Reshaping a nanobody against a DUF6894 domain protein

The nanobody covered a surface where a helix lies beside strands and loops on its target, a DUF6894 domain-containing protein from Sphingomonadales. The patch mixes nonpolar side chains with polar and charged ones. All structures and outcomes here were computed, and no statement about binding was tested by experiment.

Target sequence: MPHFHFHVSNGTGETRDEEGVDLPDLDAAHARALSGIRSILREELGRGVLDFGGMIRITDPQGRLVREVPFDSAVEVRRSGRPR

Starting nanobody: QLQLVESGGGLVQAGGSLRLSCTASGRFLAMGWFRQGPGKEREFVASILASLGITYYADSVKGRFTISRDNAKNTLYLQMNSLKSEDTAVYYCAKLKGWSVNEIDKWHAGNQVWGKGTRVTVSS

Modelled complex:
Amino acid sequence: MPHFHFHVSNGTGETRDEEGVDLPDLDAAHARALSGIRSILREELGRGVLDFGGMIRITDPQGRLVREVPFDSAVEVRRSGRPR
Amino acid sequence: QLQLVESGGGLVQAGGSLRLSCTASGRFLAMGWFRQGPGKEREFVASILASLGITYYADSVKGRFTISRDNAKNTLYLQMNSLKSEDTAVYYCAKLKGWSVNEIDKWHAGNQVWGKGTRVTVSS
Repeated sequence: MPHFHFHVSNGTGETRDEEGVDLPDLDAAHARALSGIRSILREELGRGVLDFGGMIRITDPQGRLVREVPFDSAVEVRRSGRPR
Repeated sequence: QLQLVESGGGLVQAGGSLRLSCTASGRFLAMGWFRQGPGKEREFVASILASLGITYYADSVKGRFTISRDNAKNTLYLQMNSLKSEDTAVYYCAKLKGWSVNEIDKWHAGNQVWGKGTRVTVSS
């Protein structure tokens, strides 16, 4: 089973995933990254902040980039339906 | 209301193993284990960023303890192997507050939400 690392970054710094995790494939890794981003955004929203400037870099065990997952790719933001 | 319930503590001989469990109500971004030994201050043991599974360990437990989470059961685990007498403590599960991308190790400081603890005694 392939091994992936999920490094989180934004304007304040980076959280490195030193241990990593085994997942069936890249689609599973991508889905995990999206779930992680949504959890982070939910916590920040609880403090009145939404910062879409972050991303998760999915790497292999050698540190080679496999996929970048920007925070804004994990959600859909809607504003046009707001009542006046 | 947040509820954290630890279990799995007990008496074990040095070199032995125990698995601690923590059942939490609700969803948390980050959770962790802390411990307080006799006459000592509460200290960080391990933490996990739940959805991503990013883990961090105190140096004193690296390679011996494993933190994990079962999302289906909403349960946090601490597998403790190769136990030593200095691991004797009351172990606490906690929700980690004050998250920041570059401050994951600082999550174990400040305003934590604590469980009641489970006692682990390691005899020689």

Residues are numbered sequentially along each chain, not by an antibody scheme. At the start, binder Leu29, Ser51 and Trp99 met the target helix around Ser39 and Ile40, and binder Leu52 rested on target Phe6, Gly36 and Ile56. Binder Val101 lay along the strands near target Val8 and Thr15. Each mutant was compared with the baseline, the best design up to that point.

Lys97Pro raised predicted affinity and became the baseline. The lysine had made no lasting contact, and the proline only grazed target Glu43 and Arg47. Nearby, binder Trp99 took over target Ser9 and Asn10 from binder Val101 and gained a backbone hydrogen bond to target Thr15. Proline restricts the backbone, so it may have helped by repositioning the loop.

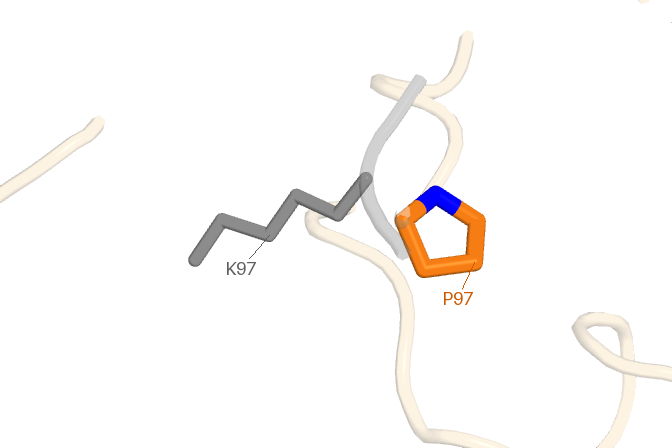
Lys97Pro is shown with the old side chain gray and the new one orange; target residues, blue in close-ups, are too distant to be drawn here. These views use one predicted model apiece and draw its polar contacts as dashes; the text goes by what most predictions agree on, which may be fewer bonds.

With Trp99Asp, predicted affinity fell sharply. The tryptophan had spread across target Val8, Ser9, Asn10, Glu14, Thr15 and Ile40 and hydrogen-bonded to Glu44. Aspartate instead formed a salt bridge with target Arg47, while binder Lys95 lost its own with target Glu43. The new charge pair apparently could not replace the lost packing.

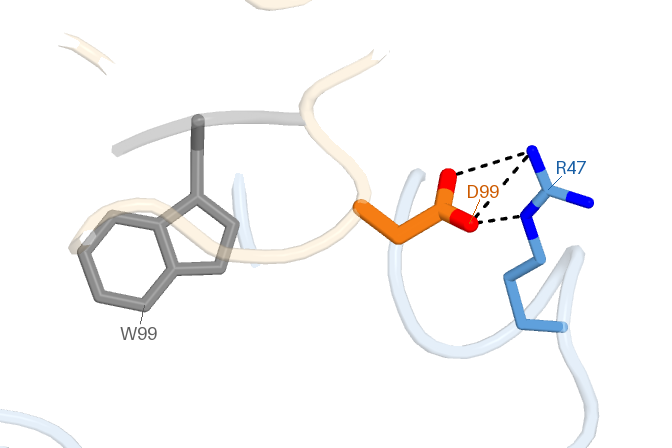
Trp99Asp is shown with target Arg47, the old binder laid onto the new pose.

Leu49Phe scored below the baseline. The leucine had no stable partner, whereas the ring reached target Thr15 and Ile40. These contacts do not explain the decline, but they show that touching more of the target need not help.

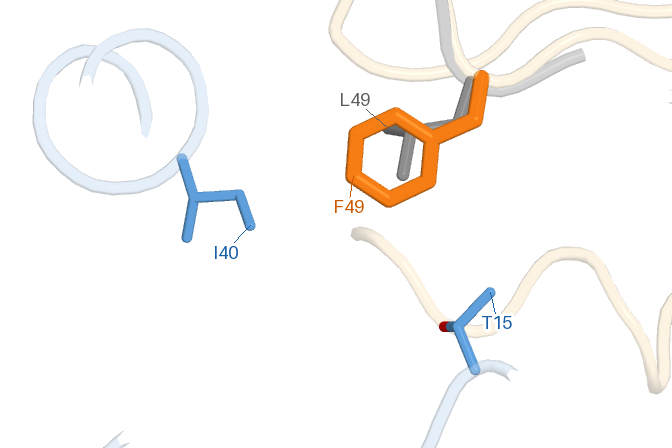
Leu49Phe appears beside target Thr15 and Ile40.

For Leu49Phe, Ser51Val and Trp99Phe together, predicted affinity was much lower. Binder Phe49 met target Ile40, and binder Val51 traded a hydrogen bond to target Ser39 for packing along the helix. Binder Phe99 kept target Val8, Thr15 and Ile40 but lost the hydrogen bonds made at that position, and binder Leu52 lost its backbone bond to target Arg32. No single replacement could be blamed for the size of the drop.

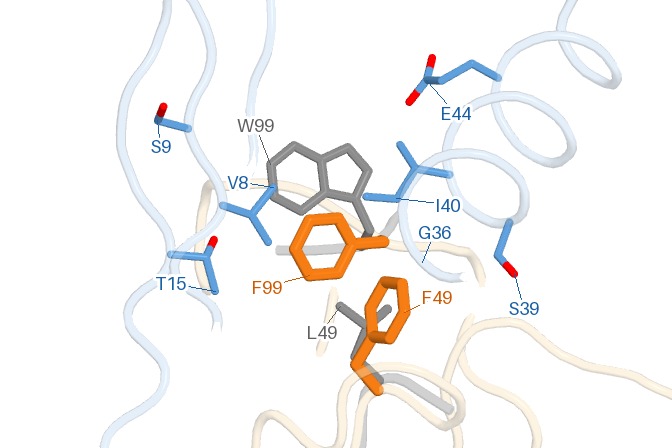
Trp99Phe and Leu49Phe are shown with target residues including Val8, Thr15, Ile40 and Glu44.

The mutant carrying Ser51Ala, Leu52Gln and Asn102Ile scored below the baseline. The nanobody adopted a different pose, with its Ala51 near target Thr12, Gly13 and Glu14. Binder Gln52 left the leucine's site to hydrogen-bond with target Val8, Gly13 and Thr15, while binder Ile102 reached target Phe6. Losing a nonpolar anchor at position 52 may have encouraged the move.

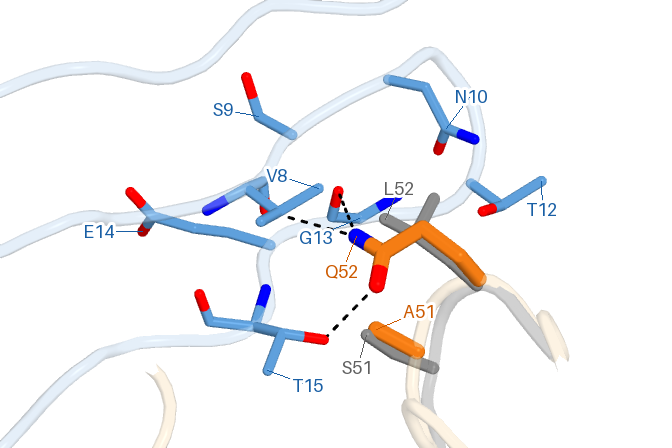
Leu52Gln and Ser51Ala are shown near target Val8, Thr12, Gly13 and Thr15, the old binder laid onto the new pose.

Predicted affinity fell steeply with Gly53Phe and Ile54Arg. The glycine had brushed target Arg32, and the isoleucine had rested on target Thr15 and Asp17. The mutant could not be placed reliably, so crowding or lost backbone flexibility can only be guessed at.

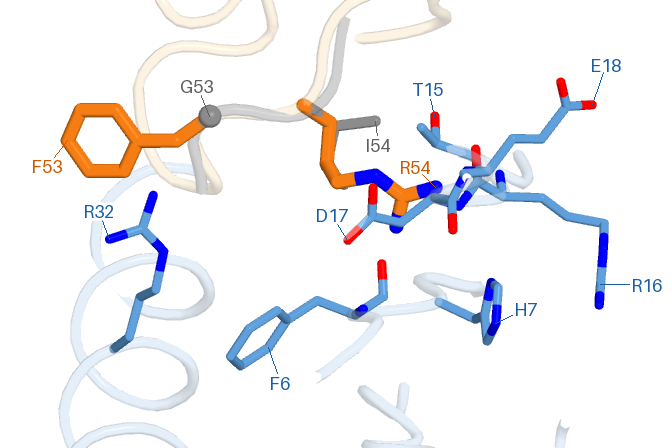
Ile54Arg and Gly53Phe are laid onto the earlier design's pose, near target Thr15, Asp17 and Arg32.

Leu29Asp, Ser51Val and Thr55Lys together scored above the baseline, and all three were carried forward. Binder Asp29 replaced the leucine's packing with hydrogen bonds to target Ser39 and, through backbone, Glu43. Binder Val51 gave up the serine's hydrogen bond to lie against target Ser35, Gly36 and Ser39. Binder Lys55 turned a hydrogen bond with target Glu19 into a salt bridge, and binder Arg27 no longer sat close to the like-charged target Arg42. Better charge matching plausibly contributed, though the effects were not separated.

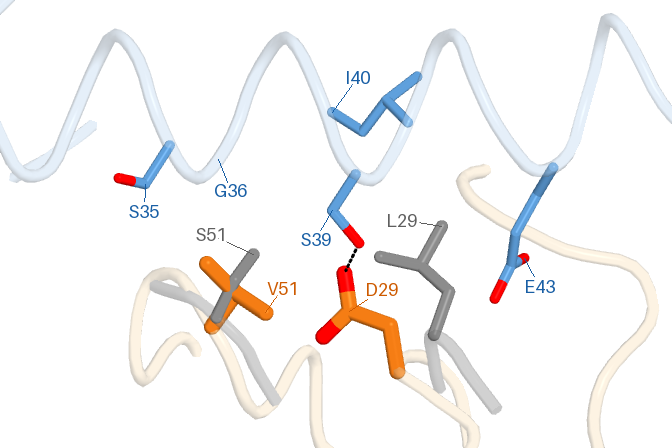
Ser51Val and Leu29Asp are shown with target Ser35, Gly36, Ser39, Ile40 and Glu43.

Lys55Asn with Val101Arg lowered predicted affinity. The asparagine reduced the salt bridge with target Glu19 to a hydrogen bond, while the arginine leaned on target Thr15, which the valine had only skimmed. A new salt bridge between binder Lys62 and target Glu18 did not compensate. Either replacement could have been responsible.

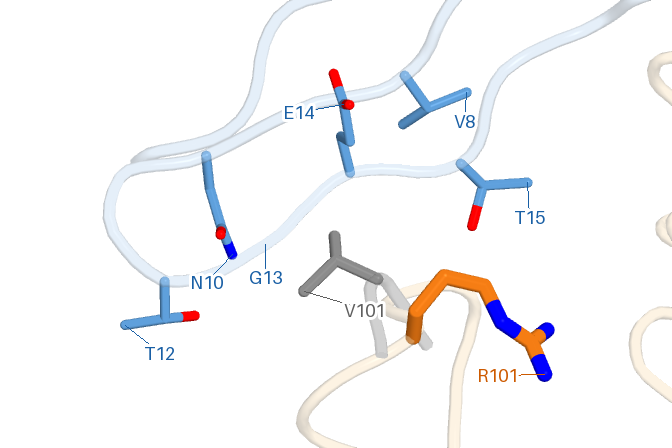
Val101Arg is drawn with target Val8, Asn10 and Thr12 through Thr15.

Predicted affinity was lower with Asp29Ala, Trp99Phe and Val101Pro. Binder Ala29 touched target Glu43 without the aspartate's hydrogen bonds, and binder Arg27 again approached target Arg42. Binder Phe99 held only target Val8 and Ile40, while binder Pro101 settled on target Asn10, Gly13 and Glu14. Removing a negative charge near two arginines was one possible cost.

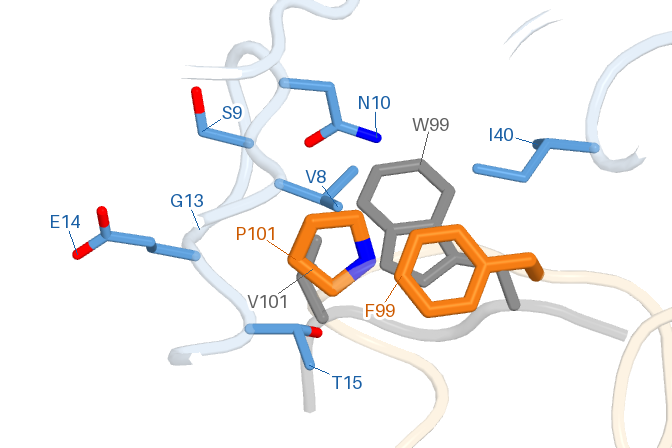
Trp99Phe and Val101Pro appear with target residues including Val8, Asn10, Glu14 and Ile40.

The combination of Asp29Thr, Ile54Gln and Trp99Tyr scored far below the baseline. The original residues had engaged separate parts of the target, including Ser39, Asp17 and Val8 respectively. No dependable pose emerged, leaving no new contacts to interpret.

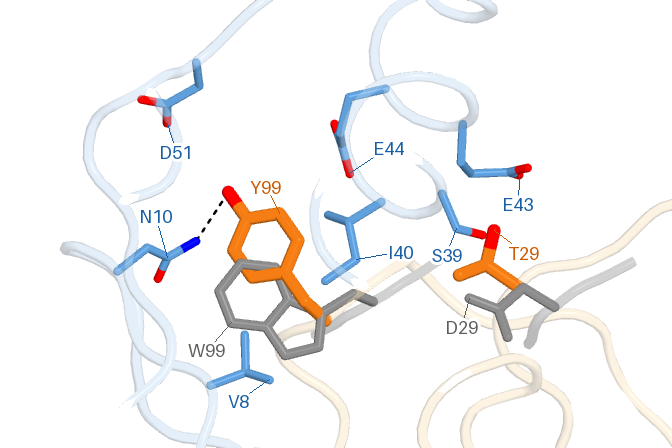
Trp99Tyr and Asp29Thr are shown with target residues including Val8, Ser39, Ile40 and Glu43.

With Val51Tyr, Val101Lys and Asn102Gln, predicted affinity fell a long way. The tyrosine kept target Ser39 but lost Ser35 and Gly36, the lysine found no steady partner, and the glutamine only brushed target Thr12 and Gly13. Binder Arg27 also returned toward target Arg42. The ring may have been too bulky to lie against the helix as valine did, although it was not tested alone.

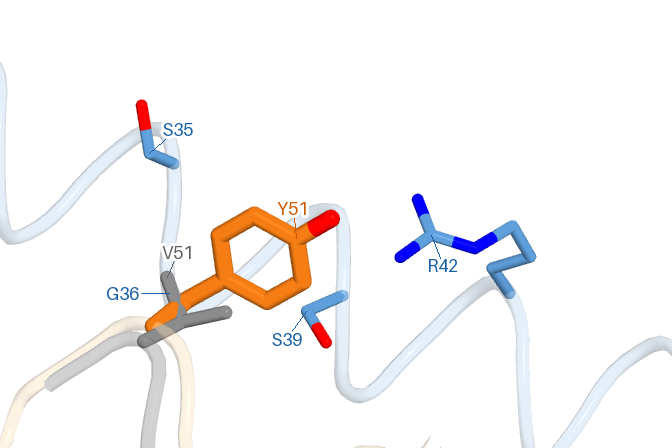
Val51Tyr is shown beside target Ser35, Gly36, Ser39 and Arg42.

Trp99Pro with Val101Ile left predicted affinity about level, and the baseline stood. The proline kept target Ile40 and made a backbone hydrogen bond to Thr15, against which the isoleucine also settled. Binder Lys55 lost its salt bridge with target Glu19. A large ring at position 99 was evidently dispensable here, perhaps because two nonpolar residues shared its work.

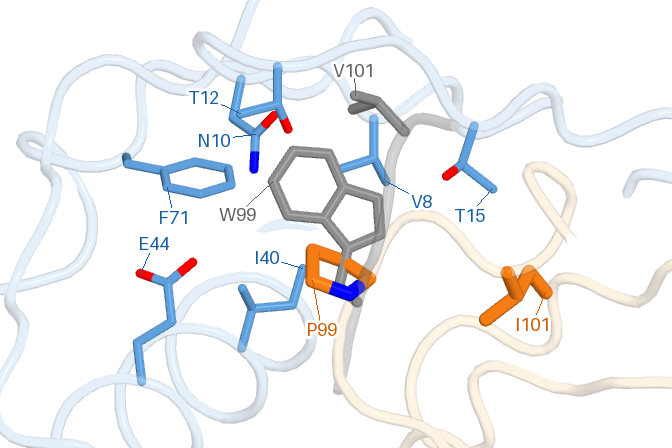
Trp99Pro and Val101Ile are drawn with target residues including Val8, Thr15 and Ile40.

Trp99Asn alone gave lower predicted affinity. Of the tryptophan's partners, the asparagine retained only target Ile40. Binder Val101 gained contacts with target Val8 and Thr15, but binder Pro97 lost a backbone hydrogen bond to target Arg47. As with aspartate, a small polar side chain seemed poorly suited to this partly nonpolar site.

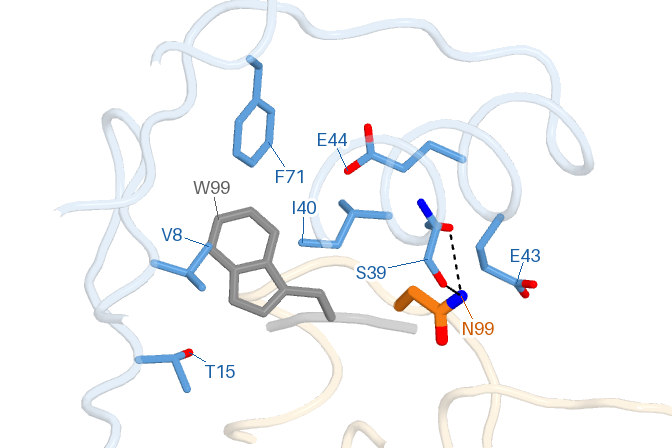
Trp99Asn appears among target residues including Val8, Thr15, Ile40 and Glu44.

Predicted affinity rose with Ala30Phe and Leu49Phe, and both entered the baseline. The alanine had only grazed target Glu43, and the leucine had made no lasting contact. Now both rings covered target Ser39 and Ile40, with binder Phe30 extending to target Glu43 and binder Phe49 to target Gly36. Binder Asp29 gained a salt bridge with target Arg42, and binder Val101 a backbone hydrogen bond to target Thr15, although binder Val51 and Leu52 gave up some contact. Since Leu49Phe alone had scored below an earlier baseline, its value probably depended on Phe30 or on the replacements adopted in between.

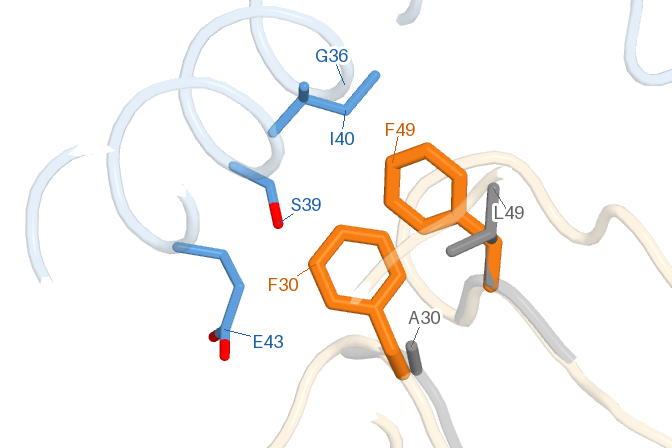
Ala30Phe and Leu49Phe are shown with target Gly36, Ser39, Ile40 and Glu43.

Val101Ser paired with Asn111Asp scored below the baseline. The serine preserved the backbone hydrogen bond to target Thr15 but lost the valine's packing against it. Binder position 111 made no steady contact before or after.

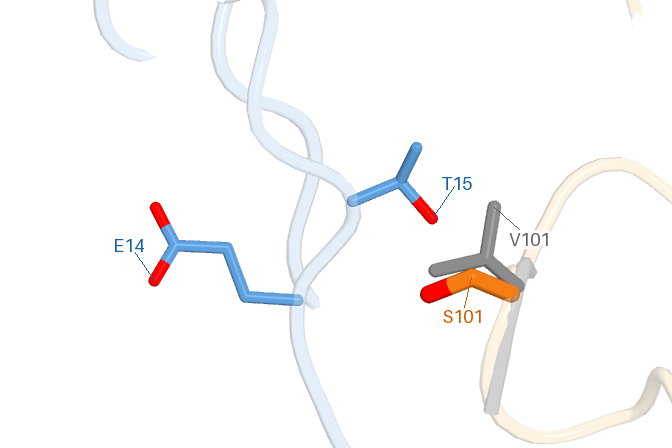
Val101Ser is drawn beside target Glu14 and Thr15.

Asn111Asp by itself left predicted affinity essentially unchanged and was not kept. Neither side chain engaged the target. This pointed to Val101Ser as the cause of the preceding decline, probably through the lost packing.

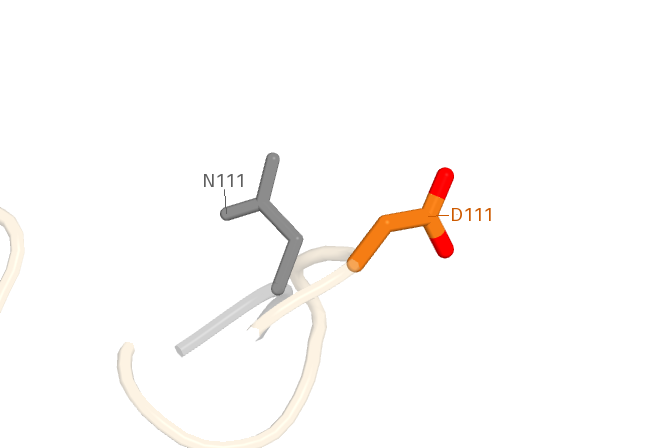
Asn111Asp is shown with no target residue near enough to be drawn.

Trp99Phe on its own scored about even with the baseline, which kept its tryptophan. The smaller ring held target Val8, Thr15 and Ile40 but lost Ser9, Asn10 and the hydrogen bond to Glu44. Binder Ser100 and Glu103 picked up contacts with target Thr12. The retained nonpolar packing, perhaps helped by these additions, appeared to suffice.

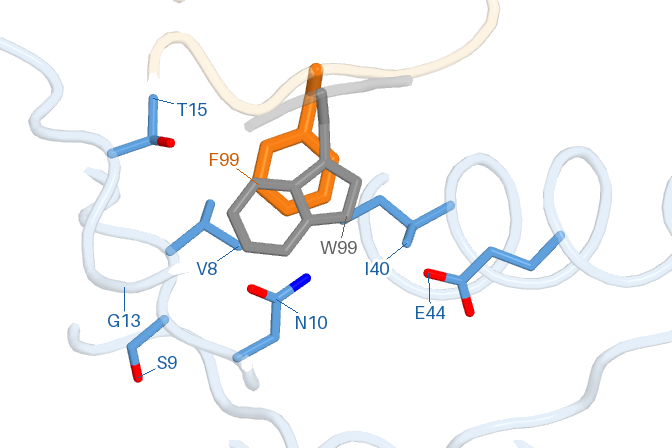
Trp99Phe appears with target residues including Val8, Thr15, Ile40 and Glu44.

The best design overall carried Leu29Asp, Ala30Phe, Leu49Phe, Ser51Val, Thr55Lys and Lys97Pro. Its predicted affinity was far higher than that of the starting nanobody, and its interface was modelled with confidence.

Final nanobody: QLQLVESGGGLVQAGGSLRLSCTASGRFDFMGWFRQGPGKEREFVASIFAVLGIKYYADSVKGRFTISRDNAKNTLYLQMNSLKSEDTAVYYCAKLPGWSVNEIDKWHAGNQVWGKGTRVTVSS

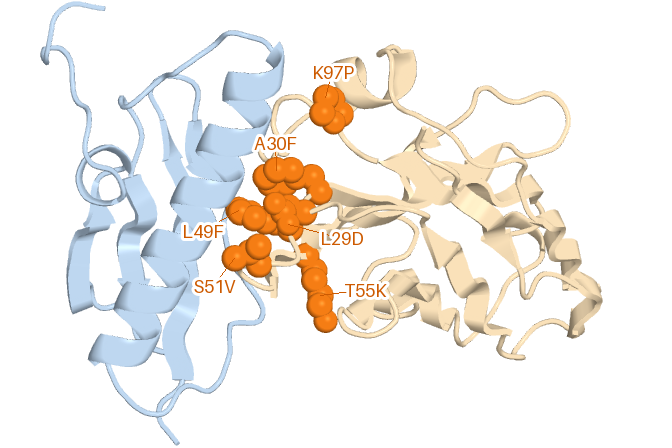
The whole final complex is shown with the target pale blue, the binder pale orange and the side chains that differ from the start as orange spheres.

On this target, the predictions favored nonpolar cover for the helix around Gly36, Ser39 and Ile40. The binder supplied it with paired rings at positions 30 and 49, a compact valine at 51, and a leucine at 52 reaching target Phe6 and Ile56. Toward the strands, they favored proline at binder position 97, a nonpolar residue such as tryptophan or phenylalanine at 99, and a branched nonpolar side chain at 101 against target Thr15. Complementary charges ringed this core: binder Asp29 with target Arg42, binder Lys55 with target Glu19, and binder Lys95 with target Glu43. Binder Arg27 remained near target Arg42, so that like-charge pairing was tolerated.

The predictions disfavored small polar residues at binder positions 99 and 101, and Phe49 without its later companions. Mutants with tyrosine at 51, glutamine at 52, or a polar or charged residue at 54 also scored below their baselines, but those warnings are less certain because each replacement came with others.